# Interface edits in an antibody Fv against a Flammeovirga UPF0033 domain-containing protein

The target, a UPF0033 domain-containing protein from Flammeovirga: MESPELKKLDCSSLNCPMPIVKIAKAIKTMEIGEQVEVVATDPAFKADVEAWIRKTGHKMISFVEEGKSKTTVIEKTK

The starting antibody Fv: VH: QVQLVQSGAEVKKPGSSVKVSCKASGYSISLGYIEWVRQAPGQGLEWMGIIFPIVGETDYNQRFKGRVTITADESTSTAYMELSSLRSEDTAVYYCARWPFSSYLGLDLWGQGTLVTVSS VL: DIVMTQTPLSLSVTPGQPASISCRSSQSLLASDGRTILHWYLQKPGQSPQLLIYEVSNRFSGVPDRFSGSGSGTDFTLKISRVEAEDVGVYYCMQDTQIPVTFGQGTKLEIK

Backbone model:
Amino acid sequence: MESPELKKLDCSSLNCPMPIVKIAKAIKTMEIGEQVEVVATDPAFKADVEAWIRKTGHKMISFVEEGKSKTTVIEKTK
Amino acid sequence: QVQLVQSGAEVKKPGSSVKVSCKASGYSISLGYIEWVRQAPGQGLEWMGIIFPIVGETDYNQRFKGRVTITADESTSTAYMELSSLRSEDTAVYYCARWPFSSYLGLDLWGQGTLVTVSS
Amino acid sequence: DIVMTQTPLSLSVTPGQPASISCRSSQSLLASDGRTILHWYLQKPGQSPQLLIYEVSNRFSGVPDRFSGSGSGTDFTLKISRVEAEDVGVYYCMQDTQIPVTFGQGTKLEIK
Repeated sequence: MESPELKKLDCSSLNCPMPIVKIAKAIKTMEIGEQVEVVATDPAFKADVEAWIRKTGHKMISFVEEGKSKTTVIEKTK
Repeated sequence: QVQLVQSGAEVKKPGSSVKVSCKASGYSISLGYIEWVRQAPGQGLEWMGIIFPIVGETDYNQRFKGRVTITADESTSTAYMELSSLRSEDTAVYYCARWPFSSYLGLDLWGQGTLVTVSS
Repeated sequence: DIVMTQTPLSLSVTPGQPASISCRSSQSLLASDGRTILHWYLQKPGQSPQLLIYEVSNRFSGVPDRFSGSGSGTDFTLKISRVEAEDVGVYYCMQDTQIPVTFGQGTKLEIK
């Protein structure tokens, strides 16, 4: 069962920097402690989201790669 | 040509405010962060704060919190830094600089700087 | 705040000779993703700072290969294998591992 509060974002057709832009917009509307699952395929996504997490201080819960698909769960911390 | 163009020099009295503009030319300000750094005469560099223009998210150096406000206008591709309650030690050159999303490149593009002089 | 300490603060070098600048941080600059977020900037006289080296050792576009960076943890070095007249200015190390972003005090490089 997925978390009943887990928001999902599909970034699989987006290229840098648009996945990060979409995450930032989603985080702005979320409550502290809420999580979002993001799926992306851009080769740069892992490096970009890790840099964004470091810069913003949000929390990366998980990062999983399967083929070209990259799935991360991010928790809003502030 | 990609550049950041800042507003001109200003002379201000203590207790007043200054608002410096930073216009992105040749690229969209929405494609990265804009950071502000100042440099007092003969001194080193001091980071002031950051904005992510597309969502308006900001963060500030705690020593400026309460006096600095950073904003952006996407339609004009321009960021602004306003510093209030000016004192003589705020005399400095104020720079805007870009941090692109896609790397750990740091501040790869800098504005030309804006001299703000605070004197009675 | 992470304190960045540069040595020397001033350096006078005969053209063609090497130069070495040290930068030490008050705590490790190793980020949780395994990257070390330490950058070097040059501010030539009358100009804005410009990026030289990012992530310890990577030269930014257009930077001559006589510039090199090295180090890890808390100790970092910028080297110029053969100083040229155009290298005059103030060199800054910068950490971007945590907010606030902090710079070293600067090292002024002069010829002669």

The site was mostly helical. One part was largely nonpolar and comprised target loop residues C16 and P17 and helix residues including I20, V21 and A24. The other ran from target A44 to T56, where acidic D48 and E50 and basic R54 and K55 lay alongside A47, A51 and W52.

Antibody residues are marked heavy or light, and numbering is sequential along each chain. All structures and outcomes were computed, with each mutant judged on its predicted interface and not by an assay. Each was made from, and compared with, the best design so far, here called the working design.

## Light I37->Y

Light I37, in CDR-L1, rested against target R54 in the starting design. Its replacement by tyrosine was strongly favored by the calculation, and the edit was carried forward.

Light Y37 kept the packing and added a hydrogen bond to target R54. Light D33 also came to lie against target E50, while heavy F101 lost contact with target I20. Tyrosine probably suited this position because it offered the arginine both a broad ring to lie on and a hydroxyl to bond with, whereas isoleucine offered only an aliphatic surface.

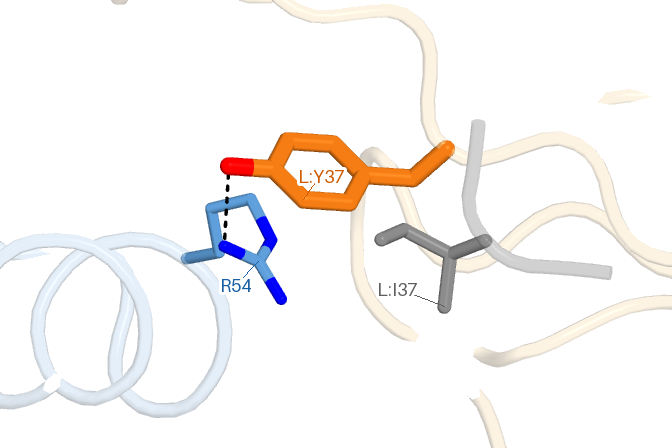
Light I37->Y beside target R54, with the old side chain in gray, the new one in orange and the target in blue. These views use one predicted model apiece and draw its polar contacts as dashes; the description keeps to bonds found in a majority of the models.

## Heavy S102->D

Heavy S102, in CDR-H3, made a backbone hydrogen bond to target D48. With aspartate in its place, the mutant was far less likely to bind, by the model, and was set aside.

The complex could not be placed with confidence, so no new contacts could be read. A plausible cause was repulsion between the added carboxylate and that of target D48.

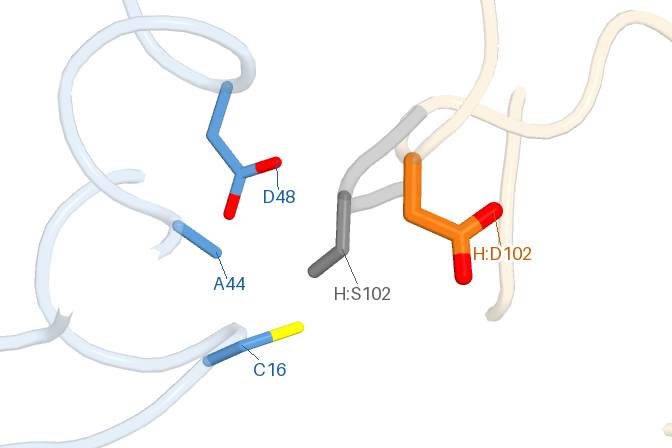
Heavy S102->D with target C16, A44 and D48.

## Heavy Y33->F and light Y37->T

Two tyrosines were replaced together. Heavy Y33, in CDR-H1, lay against target K55, and light Y37 packed and hydrogen-bonded with target R54. The double mutant underperformed by a wide margin in silico, and both tyrosines stayed.

Heavy F33 contacted target W52, K55 and T56, but light T37 only grazed target R54. Elsewhere, heavy I54 gained target K25 and heavy F101 gained target I20 and W52, while heavy F52 lost target I20 and V21 and heavy E57 lost its hydrogen bond to target W52. Given the earlier result at light position 37, the reduced contact with the arginine probably contributed, although the effects of the two edits could not be separated.

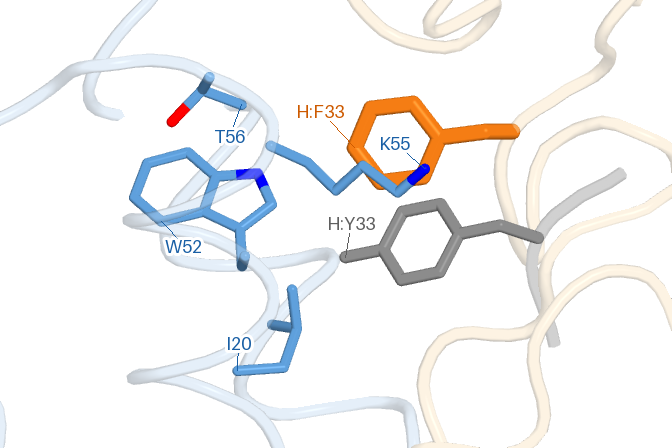
Heavy Y33->F with target I20, W52, K55 and T56.

## Heavy E35->T

Heavy E35, in CDR-H1, formed a salt bridge with target K55. The calculation strongly disfavored threonine here, and the working design kept its glutamate.

Heavy T35 had no consistent contact with the target, and the salt bridge from light D96 to target K55 disappeared as well. Among other shifts, heavy Y33 gained target W52 and heavy F52 lost target V21. The short, neutral side chain thus left the target lysine without either acidic partner, which was the likeliest reason for the decline.

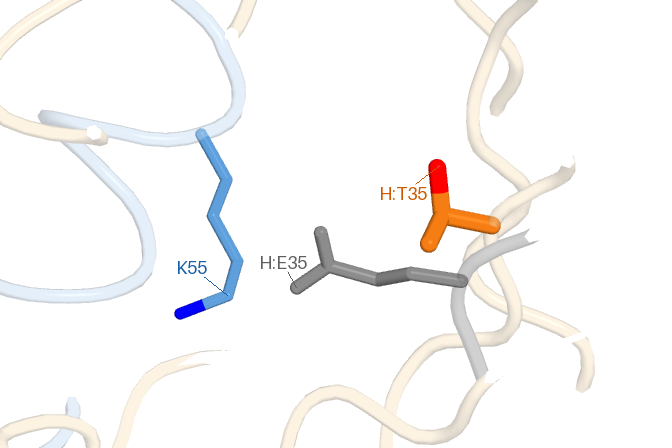
Heavy E35->T with target K55.

## Heavy F52->L

Heavy F52, in CDR-H2, sat against target I20, V21 and W52. The leucine mutant performed about the same in silico, and phenylalanine was retained.

Heavy L52 made only glancing contact with target I20 and W52, while heavy F101 gained packing against target D48. The contacts did not clearly explain why so little changed. Leucine may have preserved enough nonpolar bulk, or the added CDR-H3 contact may have compensated.

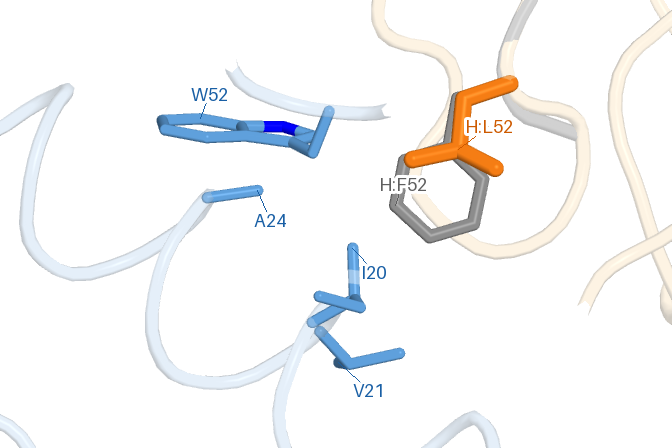
Heavy F52->L with target I20, V21, A24 and W52.

## Heavy F101->W

Heavy F101, in CDR-H3, covered target loop residues C16 and P17. Enlarging it to tryptophan made the design much less likely to bind, by the model, and the edit was dropped.

Heavy W101 touched target P17, I20, D48 and W52 but no longer C16. Heavy S102 gained a hydrogen bond to target D48, and heavy F52 lost target V21. The larger ring may have sat less well on the loop and disturbed neighboring packing. Reaching more of the target did not in itself make a better predicted interface.

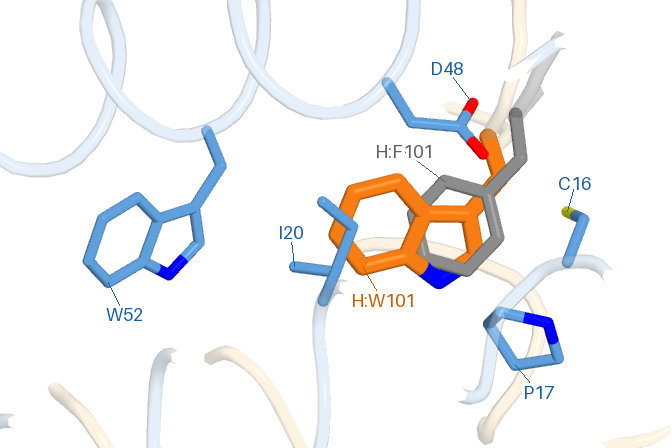
Heavy F101->W with target C16, P17, I20, D48 and W52.

## Heavy W99->Y

Heavy W99, also in CDR-H3, leaned on target K55. The tyrosine mutant outperformed the working design in silico, and heavy Y99 was carried forward alongside light Y37.

Heavy Y99 preserved the contact with target K55, added packing against target A51 and formed a hydrogen bond to target R54. The gain probably came from a smaller ring that still covered the lysine while bringing a hydroxyl within reach of the arginine. Target R54 now had a tyrosine partner from each chain.

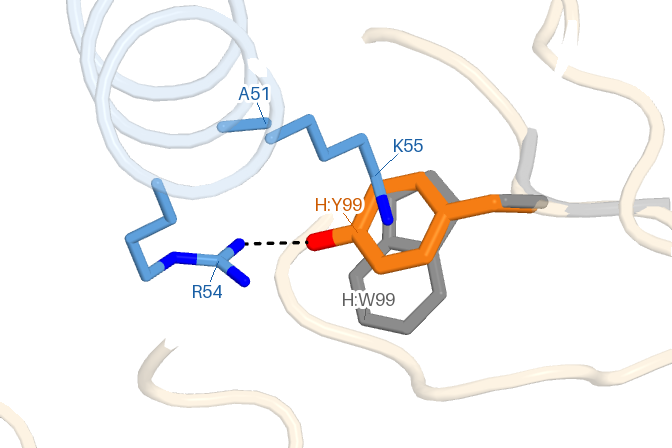
Heavy W99->Y with target A51, R54 and K55.

## Heavy E57->V and heavy S102->Y

Heavy E57, in CDR-H2, was hydrogen-bonded to target W52, and heavy S102 had its backbone hydrogen bond to target D48. Changing them to valine and tyrosine, respectively, was disfavored by the calculation, and neither edit was kept.

Heavy V57 lost the hydrogen bond and merely brushed target K28. Heavy Y102 retained the backbone bond and added contacts with target P43 and A44. The loss of a polar partner for the target tryptophan may have outweighed that extra packing, but a cost from the bulky tyrosine could not be excluded.

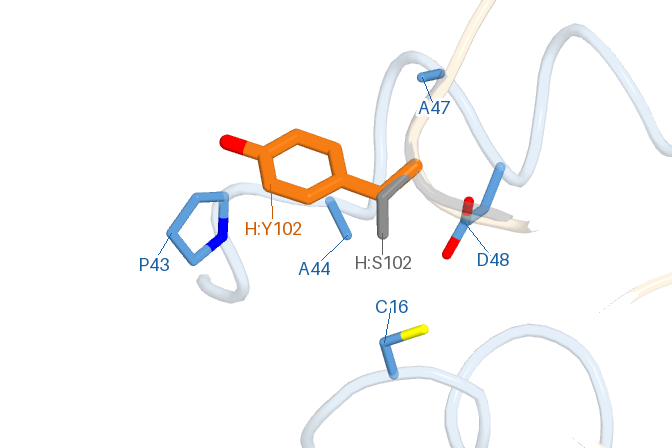
Heavy S102->Y with target C16, P43, A44, A47 and D48.

## Heavy L31->M and heavy S102->K

Heavy L31, in CDR-H1, had touched target P17 in the starting design but had no stable contact in the working design. Heavy S102 still made its backbone bond to target D48. With methionine and lysine at these positions, the mutant was more likely to bind, by the model, and both edits entered the working design.

Heavy M31 lay against target P17. Heavy K102 kept the backbone bond and extended over target C16 and A44. Both long, flexible side chains plausibly improved coverage around the target loop. A positive charge near target D48 would also fit the poor result with aspartate, although no salt bridge appeared. Neither edit was tested alone, so the gain belonged to the pair.

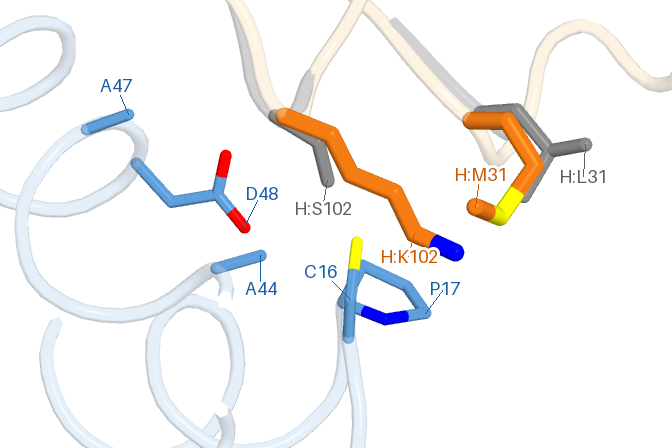
Heavy S102->K and heavy L31->M with target C16, P17, A44, A47 and D48.

## Heavy F52->M and light R35->S

Heavy F52 contacted target I20, V21 and W52, whereas light R35, in CDR-L1, only skimmed target E50. This pair of edits underperformed badly in silico and was not adopted.

Heavy M52 retained only target I20, and light S35 made no lasting contact. CDR-H3 contacts shifted too: heavy Y104 exchanged its hydrogen bond to target E50 for one to D48 and packed against target D48 and A51, which heavy F101 and Y99, respectively, no longer touched. Since leucine had been tolerated at heavy position 52, loss of the ring alone was an unlikely explanation. The shape of methionine, removal of a positive charge near target E50, or both could have been responsible.

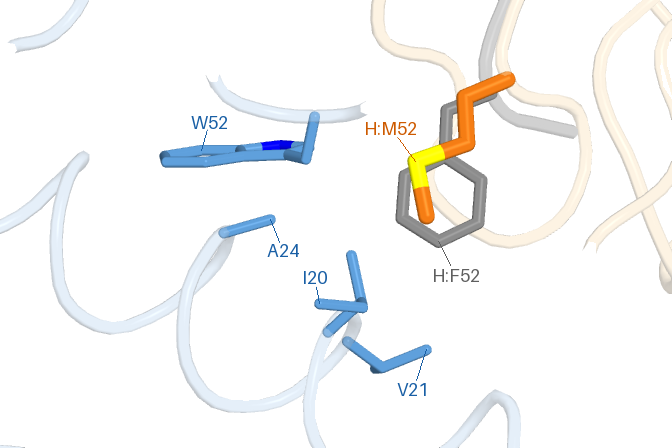
Heavy F52->M with target I20, V21, A24 and W52.

## Heavy V55->K

Heavy V55, in CDR-H2, nestled against target V21 and A24. Lysine at this position was heavily disfavored by the calculation, leaving the working design unchanged.

No reliable arrangement of the complex emerged. A long, charged side chain probably matched this small nonpolar patch poorly, and nearby target K25 and K28 may have added repulsion.

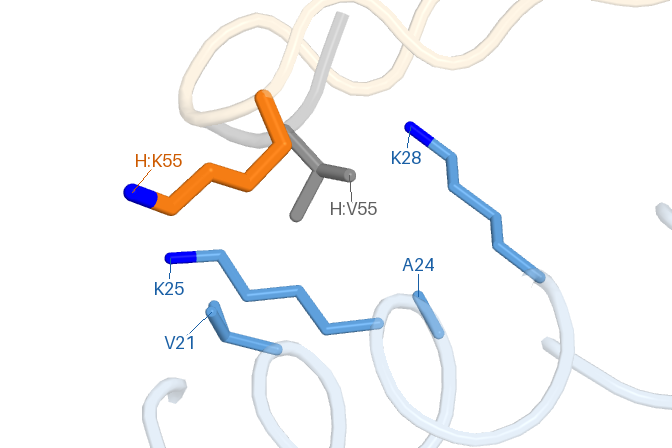
Heavy V55->K, with the mutant laid onto the earlier design's pose, beside target V21, A24, K25 and K28.

## Light D33->K and light D96->M

Light D33, in CDR-L1, lay against target E50 despite their like charges. Light D96, in CDR-L3, formed salt bridges with target R54 and K55 and a backbone hydrogen bond to R54. By the model, the mutant replacing both aspartates was far less likely to bind, and it was discarded.

Its predicted placement was too uncertain to assign contacts. Lysine might have been expected to suit target E50, but methionine could not replace two salt bridges. Loss of light D96 was therefore the more plausible cause, though this mutant did not isolate it.

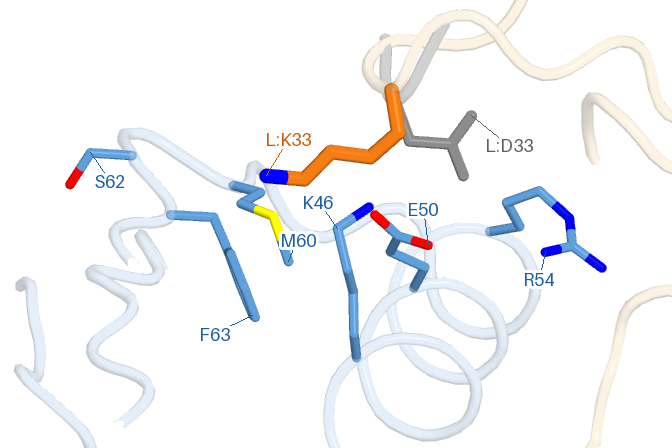
Light D33->K, with the mutant laid onto the earlier design's pose, beside target K46, E50, R54, M60, S62 and F63.

## Heavy Y104->V

Heavy Y104, in CDR-H3, rested on target A47 and hydrogen-bonded to target E50. Valine underperformed in silico, so the tyrosine remained.

Heavy V104 scarcely reached target A47 and made no bond to E50. The short side chain apparently lacked both the length to cover the helix and a polar group to engage the glutamate.

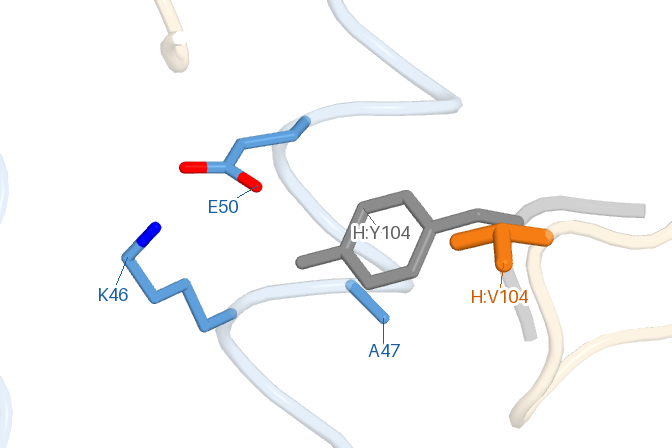
Heavy Y104->V with target K46, A47 and E50.

## Heavy V55->Q

Heavy V55, still in contact with target V21 and A24, was changed to glutamine. The calculation disfavored this mutant by a large margin, and valine was kept.

Heavy Q55 touched target A24 but lost V21. Because neutral glutamine and charged lysine both fared much worse, repulsion could not account for both results. The position more likely called for a compact, nonpolar side chain.

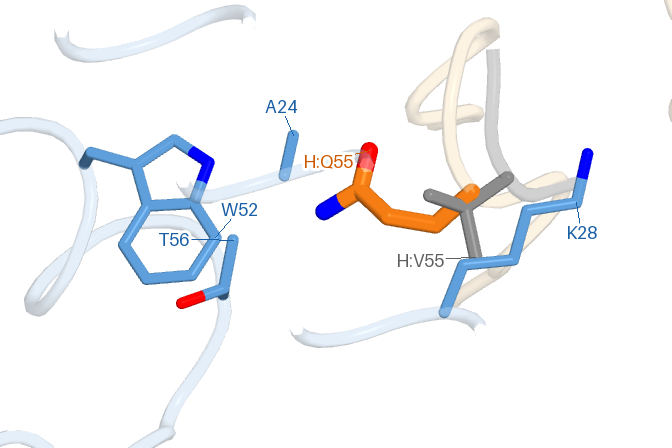
Heavy V55->Q, with the old binder laid onto the new pose, beside target A24, K28, W52 and T56.

## Light D96->E

Light D96, which bridged target R54 and K55 and made a backbone hydrogen bond to R54, was lengthened to glutamate. The mutant was about as likely to bind, by the model, and the working design kept aspartate.

Light E96 reproduced these interactions, and heavy I54 gained a contact with target P17. The position seemed to accommodate either length of acidic side chain.

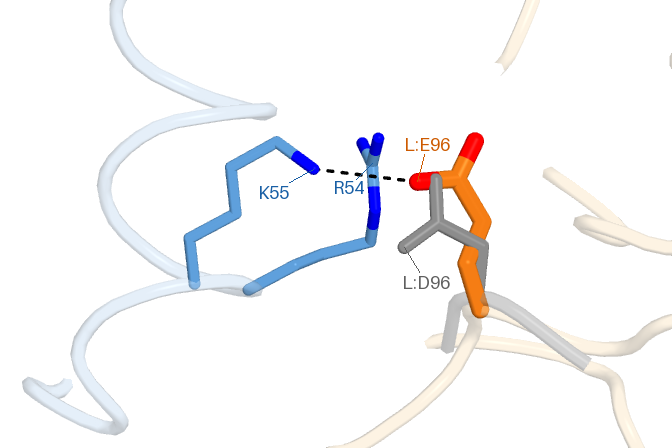
Light D96->E with target R54 and K55.

## Light I37->Y with heavy L31->M, W99->Y and S102->K

The best design of the series combined these four edits. It far outperformed the starting design in silico, and its interface was predicted with confidence.

Its sequence was: VH: QVQLVQSGAEVKKPGSSVKVSCKASGYSISMGYIEWVRQAPGQGLEWMGIIFPIVGETDYNQRFKGRVTITADESTSTAYMELSSLRSEDTAVYYCARYPFKSYLGLDLWGQGTLVTVSS VL: DIVMTQTPLSLSVTPGQPASISCRSSQSLLASDGRTYLHWYLQKPGQSPQLLIYEVSNRFSGVPDRFSGSGSGTDFTLKISRVEAEDVGVYYCMQDTQIPVTFGQGTKLEIK

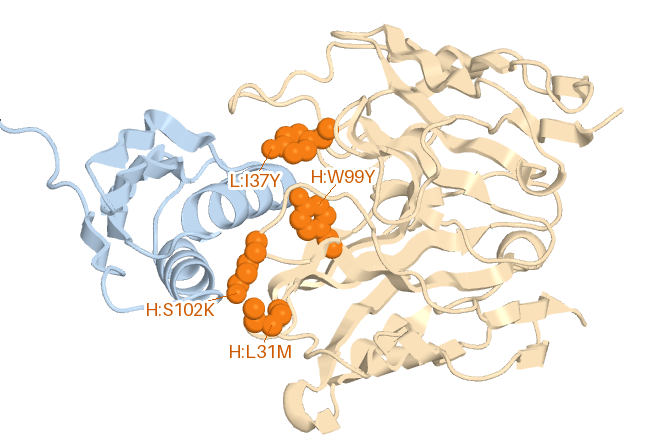
The whole final complex, with the target in pale blue, the binder in pale orange and the side chains that differ from the start as orange spheres.

Taken together, the predictions favored a binder that surrounded target R54 and K55 with acids and tyrosines. Heavy E35 and either aspartate or glutamate at light position 96 supplied the salt bridges. Light Y37 and heavy Y99 each combined packing with a hydrogen bond to target R54, and each was favored as a single edit.

On the nonpolar part of the site, the predictions favored side chains of fitting size: compact valine at heavy position 55 against target V21 and A24, phenylalanine or leucine at heavy position 52, and phenylalanine at heavy position 101 against target C16 and P17. Heavy M31 and K102 were favored together around the same loop, and heavy Y104 provided the reach and hydroxyl for target A47 and E50.

The changes to avoid, by these predictions, were removing the acidic partners of target R54 and K55, placing an acid at heavy position 102 beside target D48, putting a long polar residue at heavy position 55, enlarging heavy F101 to tryptophan and shortening heavy Y104 to valine.